# Designing a minibinder for threonylcarbamoyl-AMP synthase

The binder covered a surface of betaproteobacterial threonylcarbamoyl-AMP synthase made mostly of loops, with the start of a helix and a little strand. The patch was rich in prolines, whose rings offer nonpolar surface, and had backbone groups free for hydrogen bonding. All structures and outcomes here came from prediction rather than experiment.

Target sequence: MRSNLHRWLNQGGLIAYATESCFGLGCDPRNAKAIQKLLQLKQRDAAKGLILIGHNAKQLAPFIAPLTPQLSHKMRQAWPAAHTWLVPASPRCPPALTGGRNTIAVRVPALQSTRNLCQLAGMALISTSANISGQKSIKTYIACVRQFSGKVRVIHGKIGHWRRPSRIQDLLTNQIIRK

Starting binder: DEELDELLRRFRRLARRLPDDPYVQEMLAYLEAKYREIREDGSGDVAEVVRYARHYIAFARRILRRARRR

Computed backbone of the complex, before any changes:
Amino acid sequence: MRSNLHRWLNQGGLIAYATESCFGLGCDPRNAKAIQKLLQLKQRDAAKGLILIGHNAKQLAPFIAPLTPQLSHKMRQAWPAAHTWLVPASPRCPPALTGGRNTIAVRVPALQSTRNLCQLAGMALISTSANISGQKSIKTYIACVRQFSGKVRVIHGKIGHWRRPSRIQDLLTNQIIRK
Amino acid sequence: DEELDELLRRFRRLARRLPDDPYVQEMLAYLEAKYREIREDGSGDVAEVVRYARHYIAFARRILRRARRR
């Protein structure tokens, strides 16, 4: 059974929702027009790329190039967590998702309510902080409504207890991009 | 299998052009190990390894195309 949320996203709708440390903006990662709306709303350079989140690794799989079995196991063992892996991107990833790079940032988030949202959506979701680029992160539902009411569906919820965004690390090299 | 032999030769050529790309080198190591298993033990899923090889070739080609642009 498809949810109301699923239909909204499939039609190119934007959402704002709670994550580990702040509210995020998201949309259907396969919908190029939705991604462009999200980037414009946030005033974000497409070259910076975006994070993709999912309920589980299976939701993320279409966006990831086939990993060796050892790397696939390593990736899955870290999750759920406030830990984002950089992995080789599938050719199905739109350029805005990868920022033109050959890798994509992916996470199964530590916050259960965020994983539940991905499950209800029936799809992986784009995730980026909800603030306008250069402004402070947004940490409450009410602040998100004030900022984005009208064209963004703001999902009720509370952020998690993490003070900082997720760690970002390259899956193969172990290079830490963001502590 | 002649298809696997050709795909592996093709990927080796691409990987030589990308000696410092850690994912390409990891893909090469995986394919070489699987090729040895198939040839030496007669074991392994040849169709699966062919599928990986095709994906890995496409990945390496994308990297090389980007390098030529800028």
């Amino acid at each position: 059974m498809r949810s109301n949320l699923h239909r909204w996203l499939n039609q190119g709708g934007l959402i704002a929702y709670a994550t580990e440390s702040c509210f995020g903006l998201g949309c259907d990662p396969r919908n190029a027009k939705a991604i462009q709306k999200l980037l414009q709303l946030k005033q974000r350079d497409a070259a910076k790329g975006l994070i993709l989140i999912g309920h589980n690794a299976k939701q993320l799989a279409p966006f990831i190039a086939p990993l060796t079995p050892q790397l696939s196991h390593k990736m899955r063992q870290a999750w759920p967590a406030a830990h984002t892996w950089l992995v080789p991107a599938s050719p199905r990833c739109p350029p805005a998702l990868t920022g033109g790079r050959n890798t994509i940032a992916v996470r199964v988030p530590a916050l259960q309510s965020t994983r539940n949202l991905c499950q209800l959506a029936g799809m992986a979701l784009i995730s980026t902080s909800a603030n306008i680029s250069g402004q402070k992160s947004i940490k409450t539902y009410i602040a998100c409504v004030r900022q984005f009411s009208g064209k963004v569906r703001v999902i009720h919820g509370k952020i998690g207890h993490w003070r900082r965004p997720s760690r970002i690390q390259d899956l193969l090299t172990n290079q830490i991009i963001r502590k | 299998d002649e298809e696997l032999d050709e795909l592996l030769r093709r990927f080796r050529r691409l990987a030589r052009r990308l000696p410092d790309d850690p994912y390409v080198q990891e893909m090469l190591a995986y394919l070489e190990a699987k090729y040895r298993e198939i040839r030496e033990d007669g074991s392994g899923d040849v169709a699966e390894v062919v599928r990986y090889a095709r994906h890995y070739i496409a990945f390496a080609r994308r990297i090389l195309r980007r390098a030529r642009r800028r």

The 70-residue binder met the target through its second and third helices. Each mutant was built from, and compared with, the current lead, initially this starting design. Every swap was in the binder.

## 1. p.Pro22Ala and p.Tyr30Lys

Swapping p.Pro22Ala and p.Tyr30Lys, both in helix 2, gave a much poorer predicted binder. Pro22 had rested against the target's Leu172 and Thr173, and Tyr30 against its Thr68 and Pro69. The mutant could not be placed reliably, so its contacts were unknown. A flexible, charged lysine may have covered Pro69 less well than an aromatic ring.

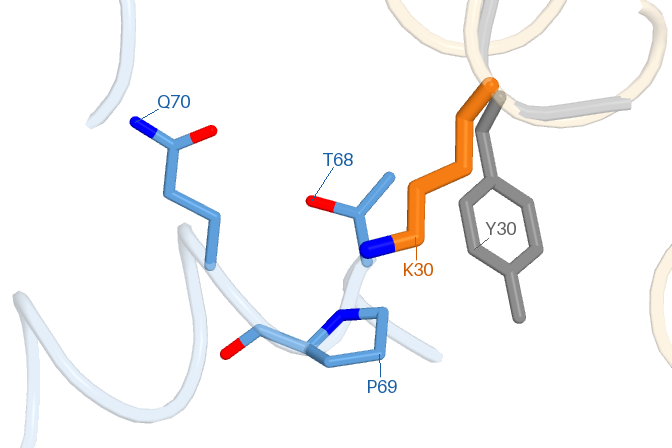
The p.Tyr30Lys swap, overlaid on the earlier pose, near target Thr68, Pro69 and Gln70, with the old side chain gray, the new one orange and the target blue. Here and below, any dashes link polar atoms that lie close in one sampled model; the text goes by what most predictions agree on, which may be fewer bonds.

## 2. p.Tyr23Ile and p.Glu26Trp

With p.Tyr23Ile and p.Glu26Trp in helix 2, predicted affinity fell sharply. Tyr23 had touched the target's Pro88, Asp170 and Leu172, hydrogen bonding to Asp170 and the backbone of Leu86, Leu171 and Leu172. Glu26 had leaned on Leu172. No dependable pose emerged. Isoleucine lacks tyrosine's reach and hydroxyl, a likely cost, though the bulky tryptophan may also have interfered.

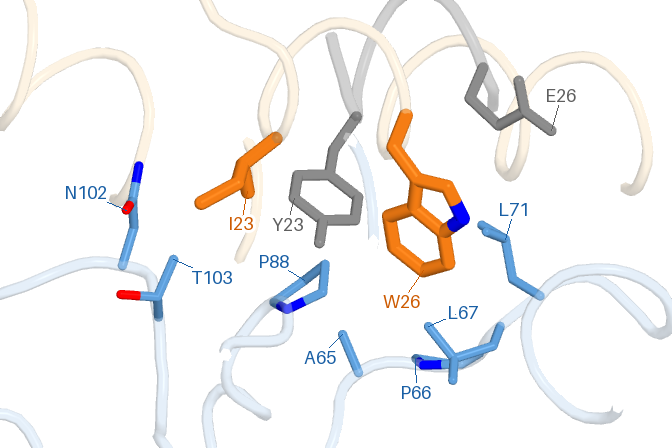
The p.Tyr23Ile and p.Glu26Trp swaps near target Pro66, Leu71 and Pro88.

## 3. p.Pro22Gly and p.Glu26Asp

The helix 2 swaps p.Pro22Gly and p.Glu26Asp reduced predicted binding. Both original residues had touched the target's Leu172, and the mutant's position was uncertain. Glycine adds flexibility and aspartate brings its charge closer to the backbone, so the pair plausibly offered that leucine less nonpolar surface.

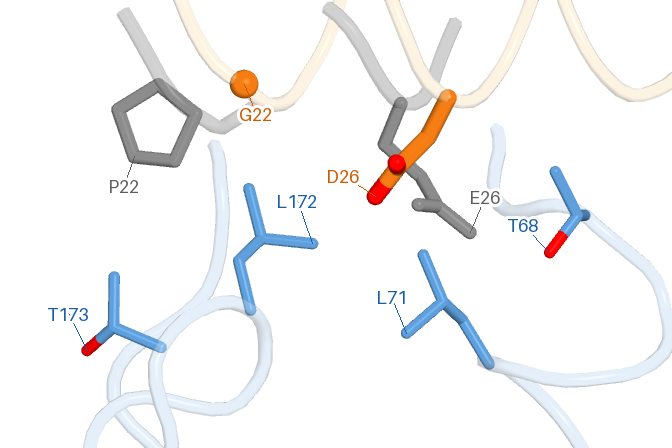
The p.Pro22Gly and p.Glu26Asp swaps near target Leu71, Leu172 and Thr173.

## 4. p.His55Glu and p.Phe59Tyr

In helix 3, p.His55Glu and p.Phe59Tyr produced a better predicted binder, which became the current lead. Glu55 kept histidine's contact with the target's Pro66. Where Phe59 had met Pro88 and Asn102, Tyr59 met Ala65, Pro66 and Pro91, a nonpolar group suited to a ring.

Elsewhere, the binder's Glu26 reached the target's Leu71, Tyr52 reached Pro69, and Arg62 approached the similarly charged Arg92. The binder's Pro22 left Thr173, and Tyr23 lost its backbone hydrogen bonds to Leu86 and Leu171. The whole binder appeared to have shifted, and neither swap could be credited alone.

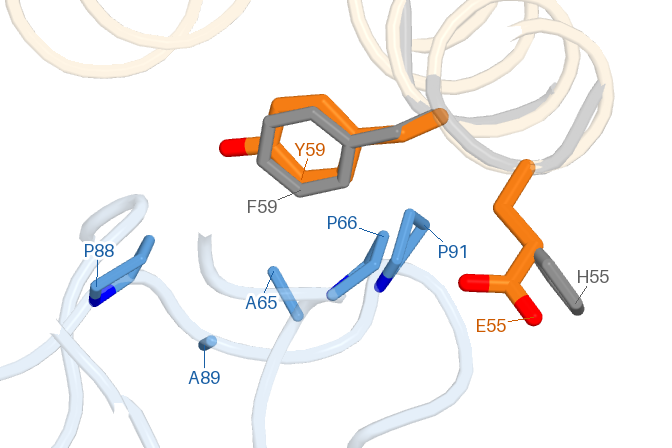
The p.Phe59Tyr and p.His55Glu swaps near target Ala65, Pro66 and Pro91, with the old binder overlaid on the new pose.

## 5. p.Tyr59Asp and p.Arg66Gln

Predicted binding was greatly reduced by p.Tyr59Asp and p.Arg66Gln in helix 3. Tyr59 had covered the target's Ala65, Pro66 and Pro91, whereas Arg66 only grazed Pro91 and the Gly100–Asn102 stretch. Without a trustworthy pose the cause remained an inference, but a short, charged aspartate seemed ill suited to those prolines.

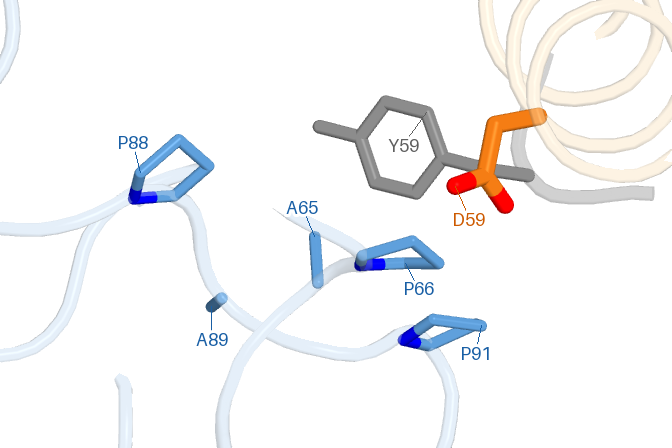
The p.Tyr59Asp swap near target Ala65, Pro66 and Pro91.

## 6. p.Tyr56His and p.Ile63Thr

The mutant carrying p.Tyr56His and p.Ile63Thr, both in helix 3, was a far poorer predicted binder. Tyr56 had lain against the target's Pro66, and Ile63 had brushed Asn102. No convincing complex was found. Both replacements were smaller and more polar, which may have weakened the nonpolar face of this helix.

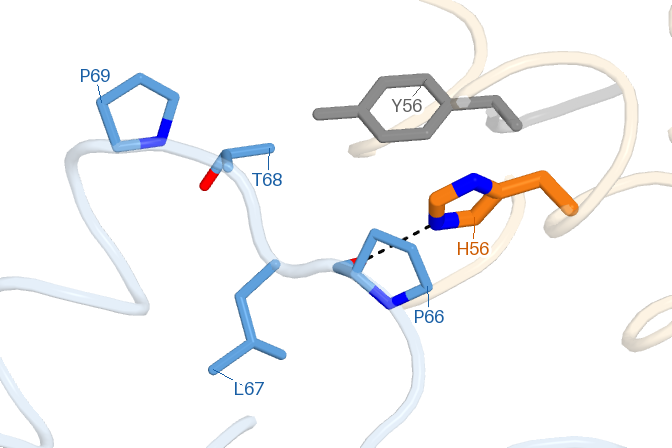
The p.Tyr56His swap beside target residues Pro66 to Pro69.

## 7. p.Tyr30Glu and p.Arg66Lys

Combining p.Tyr30Glu in helix 2 with p.Arg66Lys in helix 3 made predicted affinity fall steeply. The lead's Tyr30 had covered the target's Thr68 and Pro69, while Arg66 was peripheral. The mutant had no reliable placement. Since lysine kept arginine's charge, losing the ring at position 30 was the likelier cause.

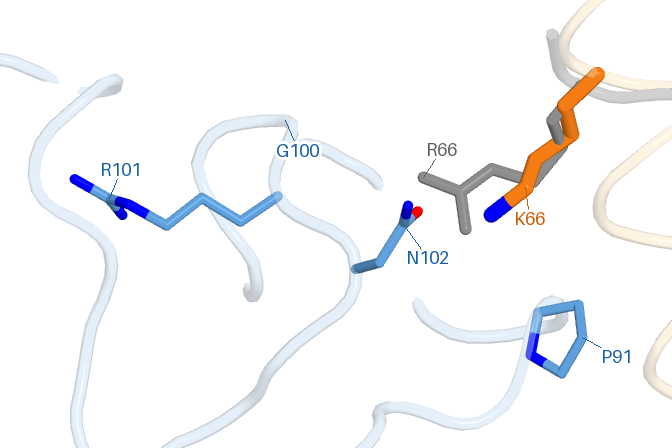
The p.Arg66Lys swap, overlaid on the earlier pose, near target Pro91, Gly100, Arg101 and Asn102.

## 8. p.Tyr56Phe and p.Ile63Leu

With p.Tyr56Phe and p.Ile63Leu in helix 3, predicted binding was improved, and both swaps were carried forward. Phe56 retained the contact with the target's Pro66 and added Thr68. Leu63, like isoleucine, only skimmed Asn102. Set beside mutant 6, this suggested that these positions preferred nonpolar side chains and that position 56 needed no hydroxyl.

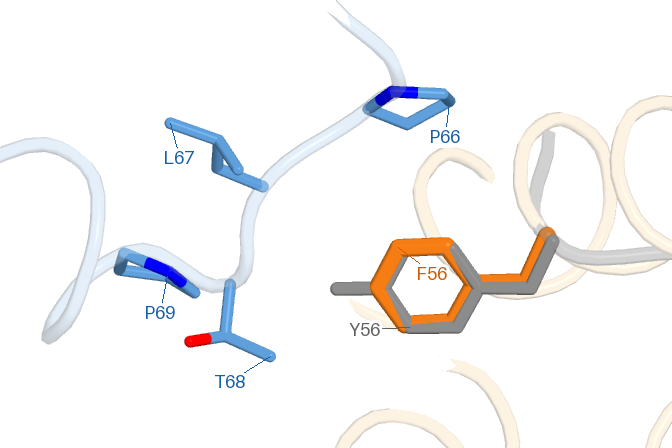
The p.Tyr56Phe swap beside target residues Pro66 to Pro69.

## 9. p.Asp21His and p.Pro22Lys

Predicted affinity rose with p.Asp21His, in the loop before helix 2, and p.Pro22Lys, at that helix's start, making this mutant the current lead. Asp21 had made no lasting contact, whereas His21 lightly touched the target's Asn102. Lys22 gave up proline's faint contact with Leu172. Farther away, the binder's Tyr59 gained a hydrogen bond to the backbone of the target's Ala89. The slight local changes did not themselves explain the gain.

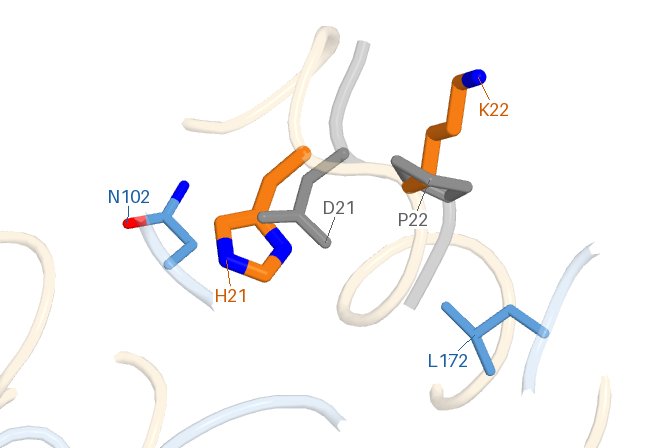
The p.Asp21His and p.Pro22Lys swaps near target Asn102 and Leu172.

## 10. p.Glu55Gln and p.Leu63Ile

The helix 3 swaps p.Glu55Gln and p.Leu63Ile left predicted binding essentially unchanged, and neither was kept. Gln55 touched the target's Pro66 as glutamate had, and Ile63 touched Pro91, as leucine did in the current lead. Apparently neither the charge at 55 nor the branching at 63 mattered much.

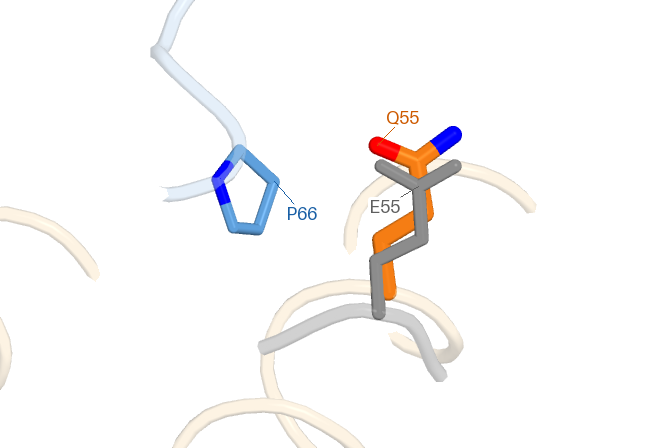
The p.Glu55Gln swap beside target Pro66.

## 11. p.Tyr59Leu and p.Arg66Gln

After p.Tyr59Leu and p.Arg66Gln in helix 3, predicted affinity fell a long way. In the current lead, Tyr59 covered the target's Ala65, Pro66 and Pro91 and bonded to the Ala89 backbone, while Arg66 lay against Pro91 and bonded to its backbone. The mutant's pose was unresolved. Nonpolar character alone may have been insufficient at 59, although Gln66, shared with mutant 5, could also have been responsible.

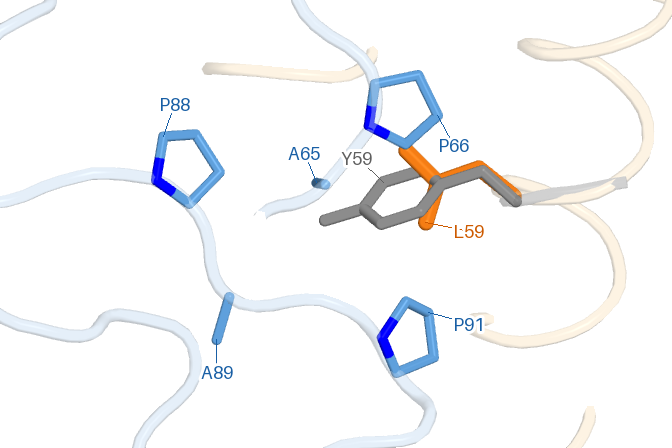
The p.Tyr59Leu swap near target Pro66, Ala89 and Pro91.

## 12. p.His21Asp and p.Tyr59Trp

The loop reversion p.His21Asp, together with p.Tyr59Trp in helix 3, gave a much poorer predicted binder. Asp21 lost histidine's light touch on the target's Asn102. Trp59 still met Ala65, Pro66 and Pro91 but made no hydrogen bond to Ala89, and the binder's Met27 lost contact with Pro66. The larger ring may have disturbed the fit, though the reversion's share was unknown.

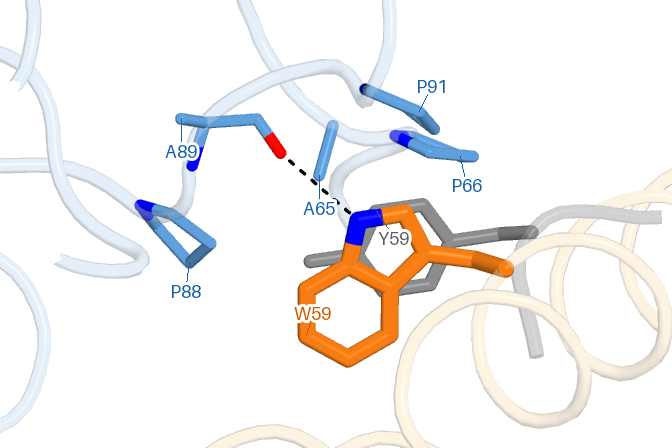
The p.Tyr59Trp swap near target Pro66, Ala89 and Pro91.

## 13. p.Tyr52Phe and p.Tyr59Ile

Predicted binding was strongly reduced when helix 3 received p.Tyr52Phe and p.Tyr59Ile. Phe52 preserved the contact with the target's Pro69. Ile59 kept Pro66 and Pro91 but lost Ala65 and the bond to Ala89. The binder's Lys22 gained Leu172 and Thr173, and Met27 gained Thr68, but Tyr23 lost Leu67, Leu71 and its backbone bond to Thr68. A shorter side chain at 59 may have let the binder slip, loosening Tyr23.

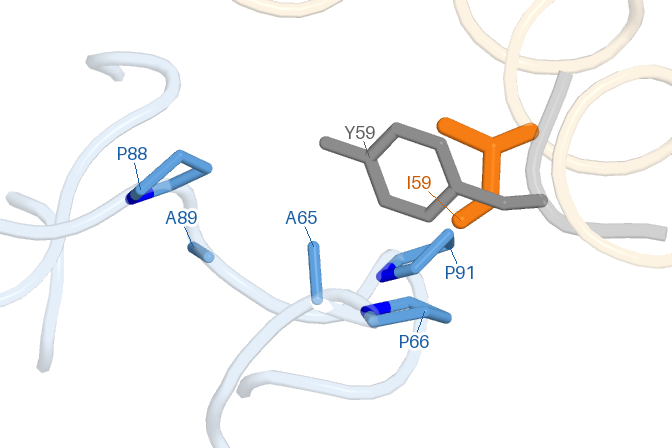
The p.Tyr59Ile swap near target Ala65, Pro66 and Pro91.

## 14. p.Tyr23Lys and p.Glu26Ile

Introducing p.Tyr23Lys and p.Glu26Ile into helix 2 yielded a far poorer predicted binder. Tyr23 had nestled among the target's Ala65, Pro66, Leu67, Leu71, Pro88 and Leu172, hydrogen bonding to the backbone of Pro66 and Thr68. Glu26 had only brushed Leu71 and Leu172. No credible pose remained, perhaps because lysine brought a charge into a nonpolar pocket that had held a ring.

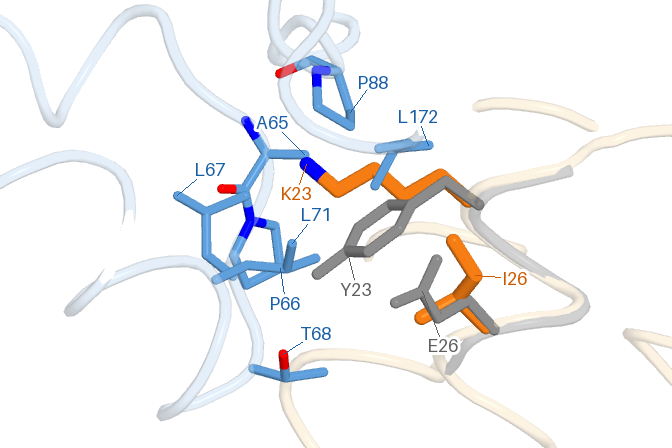
The p.Tyr23Lys and p.Glu26Ile swaps, overlaid on the earlier pose, near target Pro66, Leu71, Pro88 and Leu172.

## 15. p.Glu26Ile and p.Arg66Asn

Pairing p.Glu26Ile in helix 2 with p.Arg66Asn in helix 3 improved predicted binding, and the mutant became the current lead. Ile26 settled against the target's Leu172, a nonpolar match where glutamate had made only glancing contact. Asn66 kept the hydrogen bond to the Pro91 backbone without arginine's packing. The binder's Tyr59 lost its bond to Ala89, which thus seemed dispensable. Ile26 being tolerated here pointed to Lys23 as the problem in mutant 14.

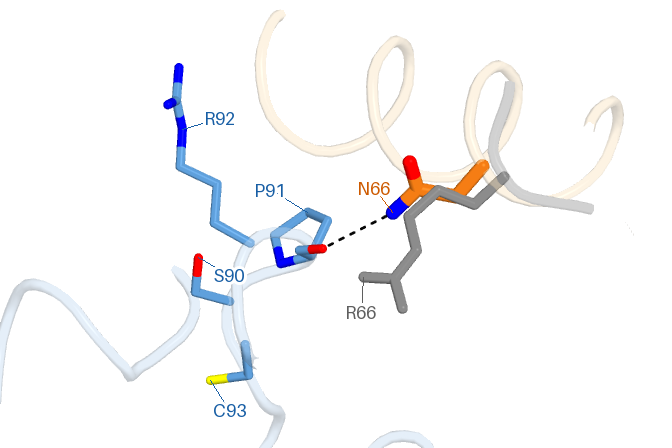
The p.Arg66Asn swap beside target residues Ser90 to Cys93.

## 16. p.Tyr30Leu and p.Tyr59Val

With p.Tyr30Leu in helix 2 and p.Tyr59Val in helix 3, predicted affinity fell markedly. Tyr30 had covered the target's Thr68 and Pro69, and Tyr59 its Ala65, Pro66 and Pro91. The mutant could not be positioned with any certainty. Smaller aliphatic groups probably could not replace the flat faces that these rings presented to prolines.

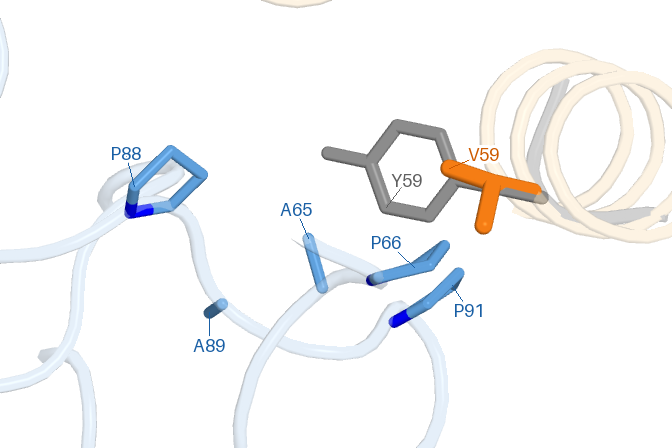
The p.Tyr59Val swap, overlaid on the earlier pose, near target Ala65, Pro66 and Pro91.

## What the predictions favored

Mutant 15 was the best design overall, combining the swaps of mutants 4, 8, 9 and 15. It was a far better predicted binder than the start, with a confidently modelled interface.

Final binder: DEELDELLRRFRRLARRLPDHKYVQIMLAYLEAKYREIREDGSGDVAEVVRYAREFIAYARRLLRNARRR

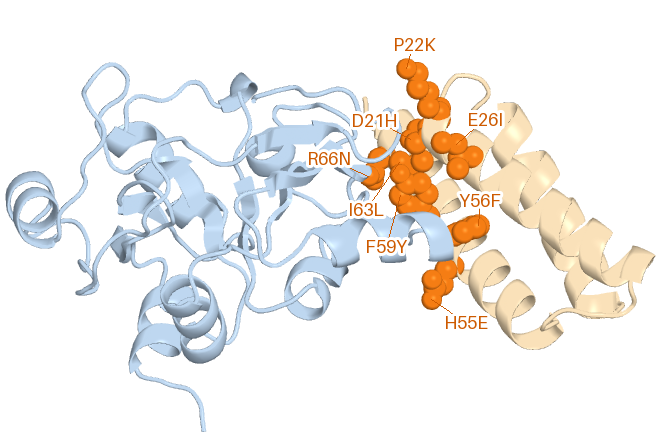
The final complex, with the target pale blue, the binder pale orange and side chains that differ from the start as orange spheres.

The predictions favored aromatic rings against this target's prolines. The binder's Tyr23 occupied the pocket between Pro66, Leu71, Pro88 and Leu172 and hydrogen bonded to the target's backbone. Tyr30 covered Thr68 and Pro69, and Tyr59 spanned Ala65, Pro66 and Pro91. Every mutant that replaced one of these tyrosines was a much poorer predicted binder, although each also carried a second swap.

Around them, the favored design set nonpolar side chains against nonpolar target residues: Ile26 on Leu172, Met27 and Phe56 on Pro66, Tyr52 on Pro69, and leucine at 63 on Pro91, where isoleucine seemed equally suitable. Position 55 accepted glutamate or glutamine, and Asn66 supplied a hydrogen bond to the Pro91 backbone. His21 and Lys22 were favored as a pair, without a clear structural reason.

The predictions argued against charged or aliphatic replacements at binder positions 23, 30 and 59, against tryptophan at 59, and against making 56 and 63 smaller and more polar together.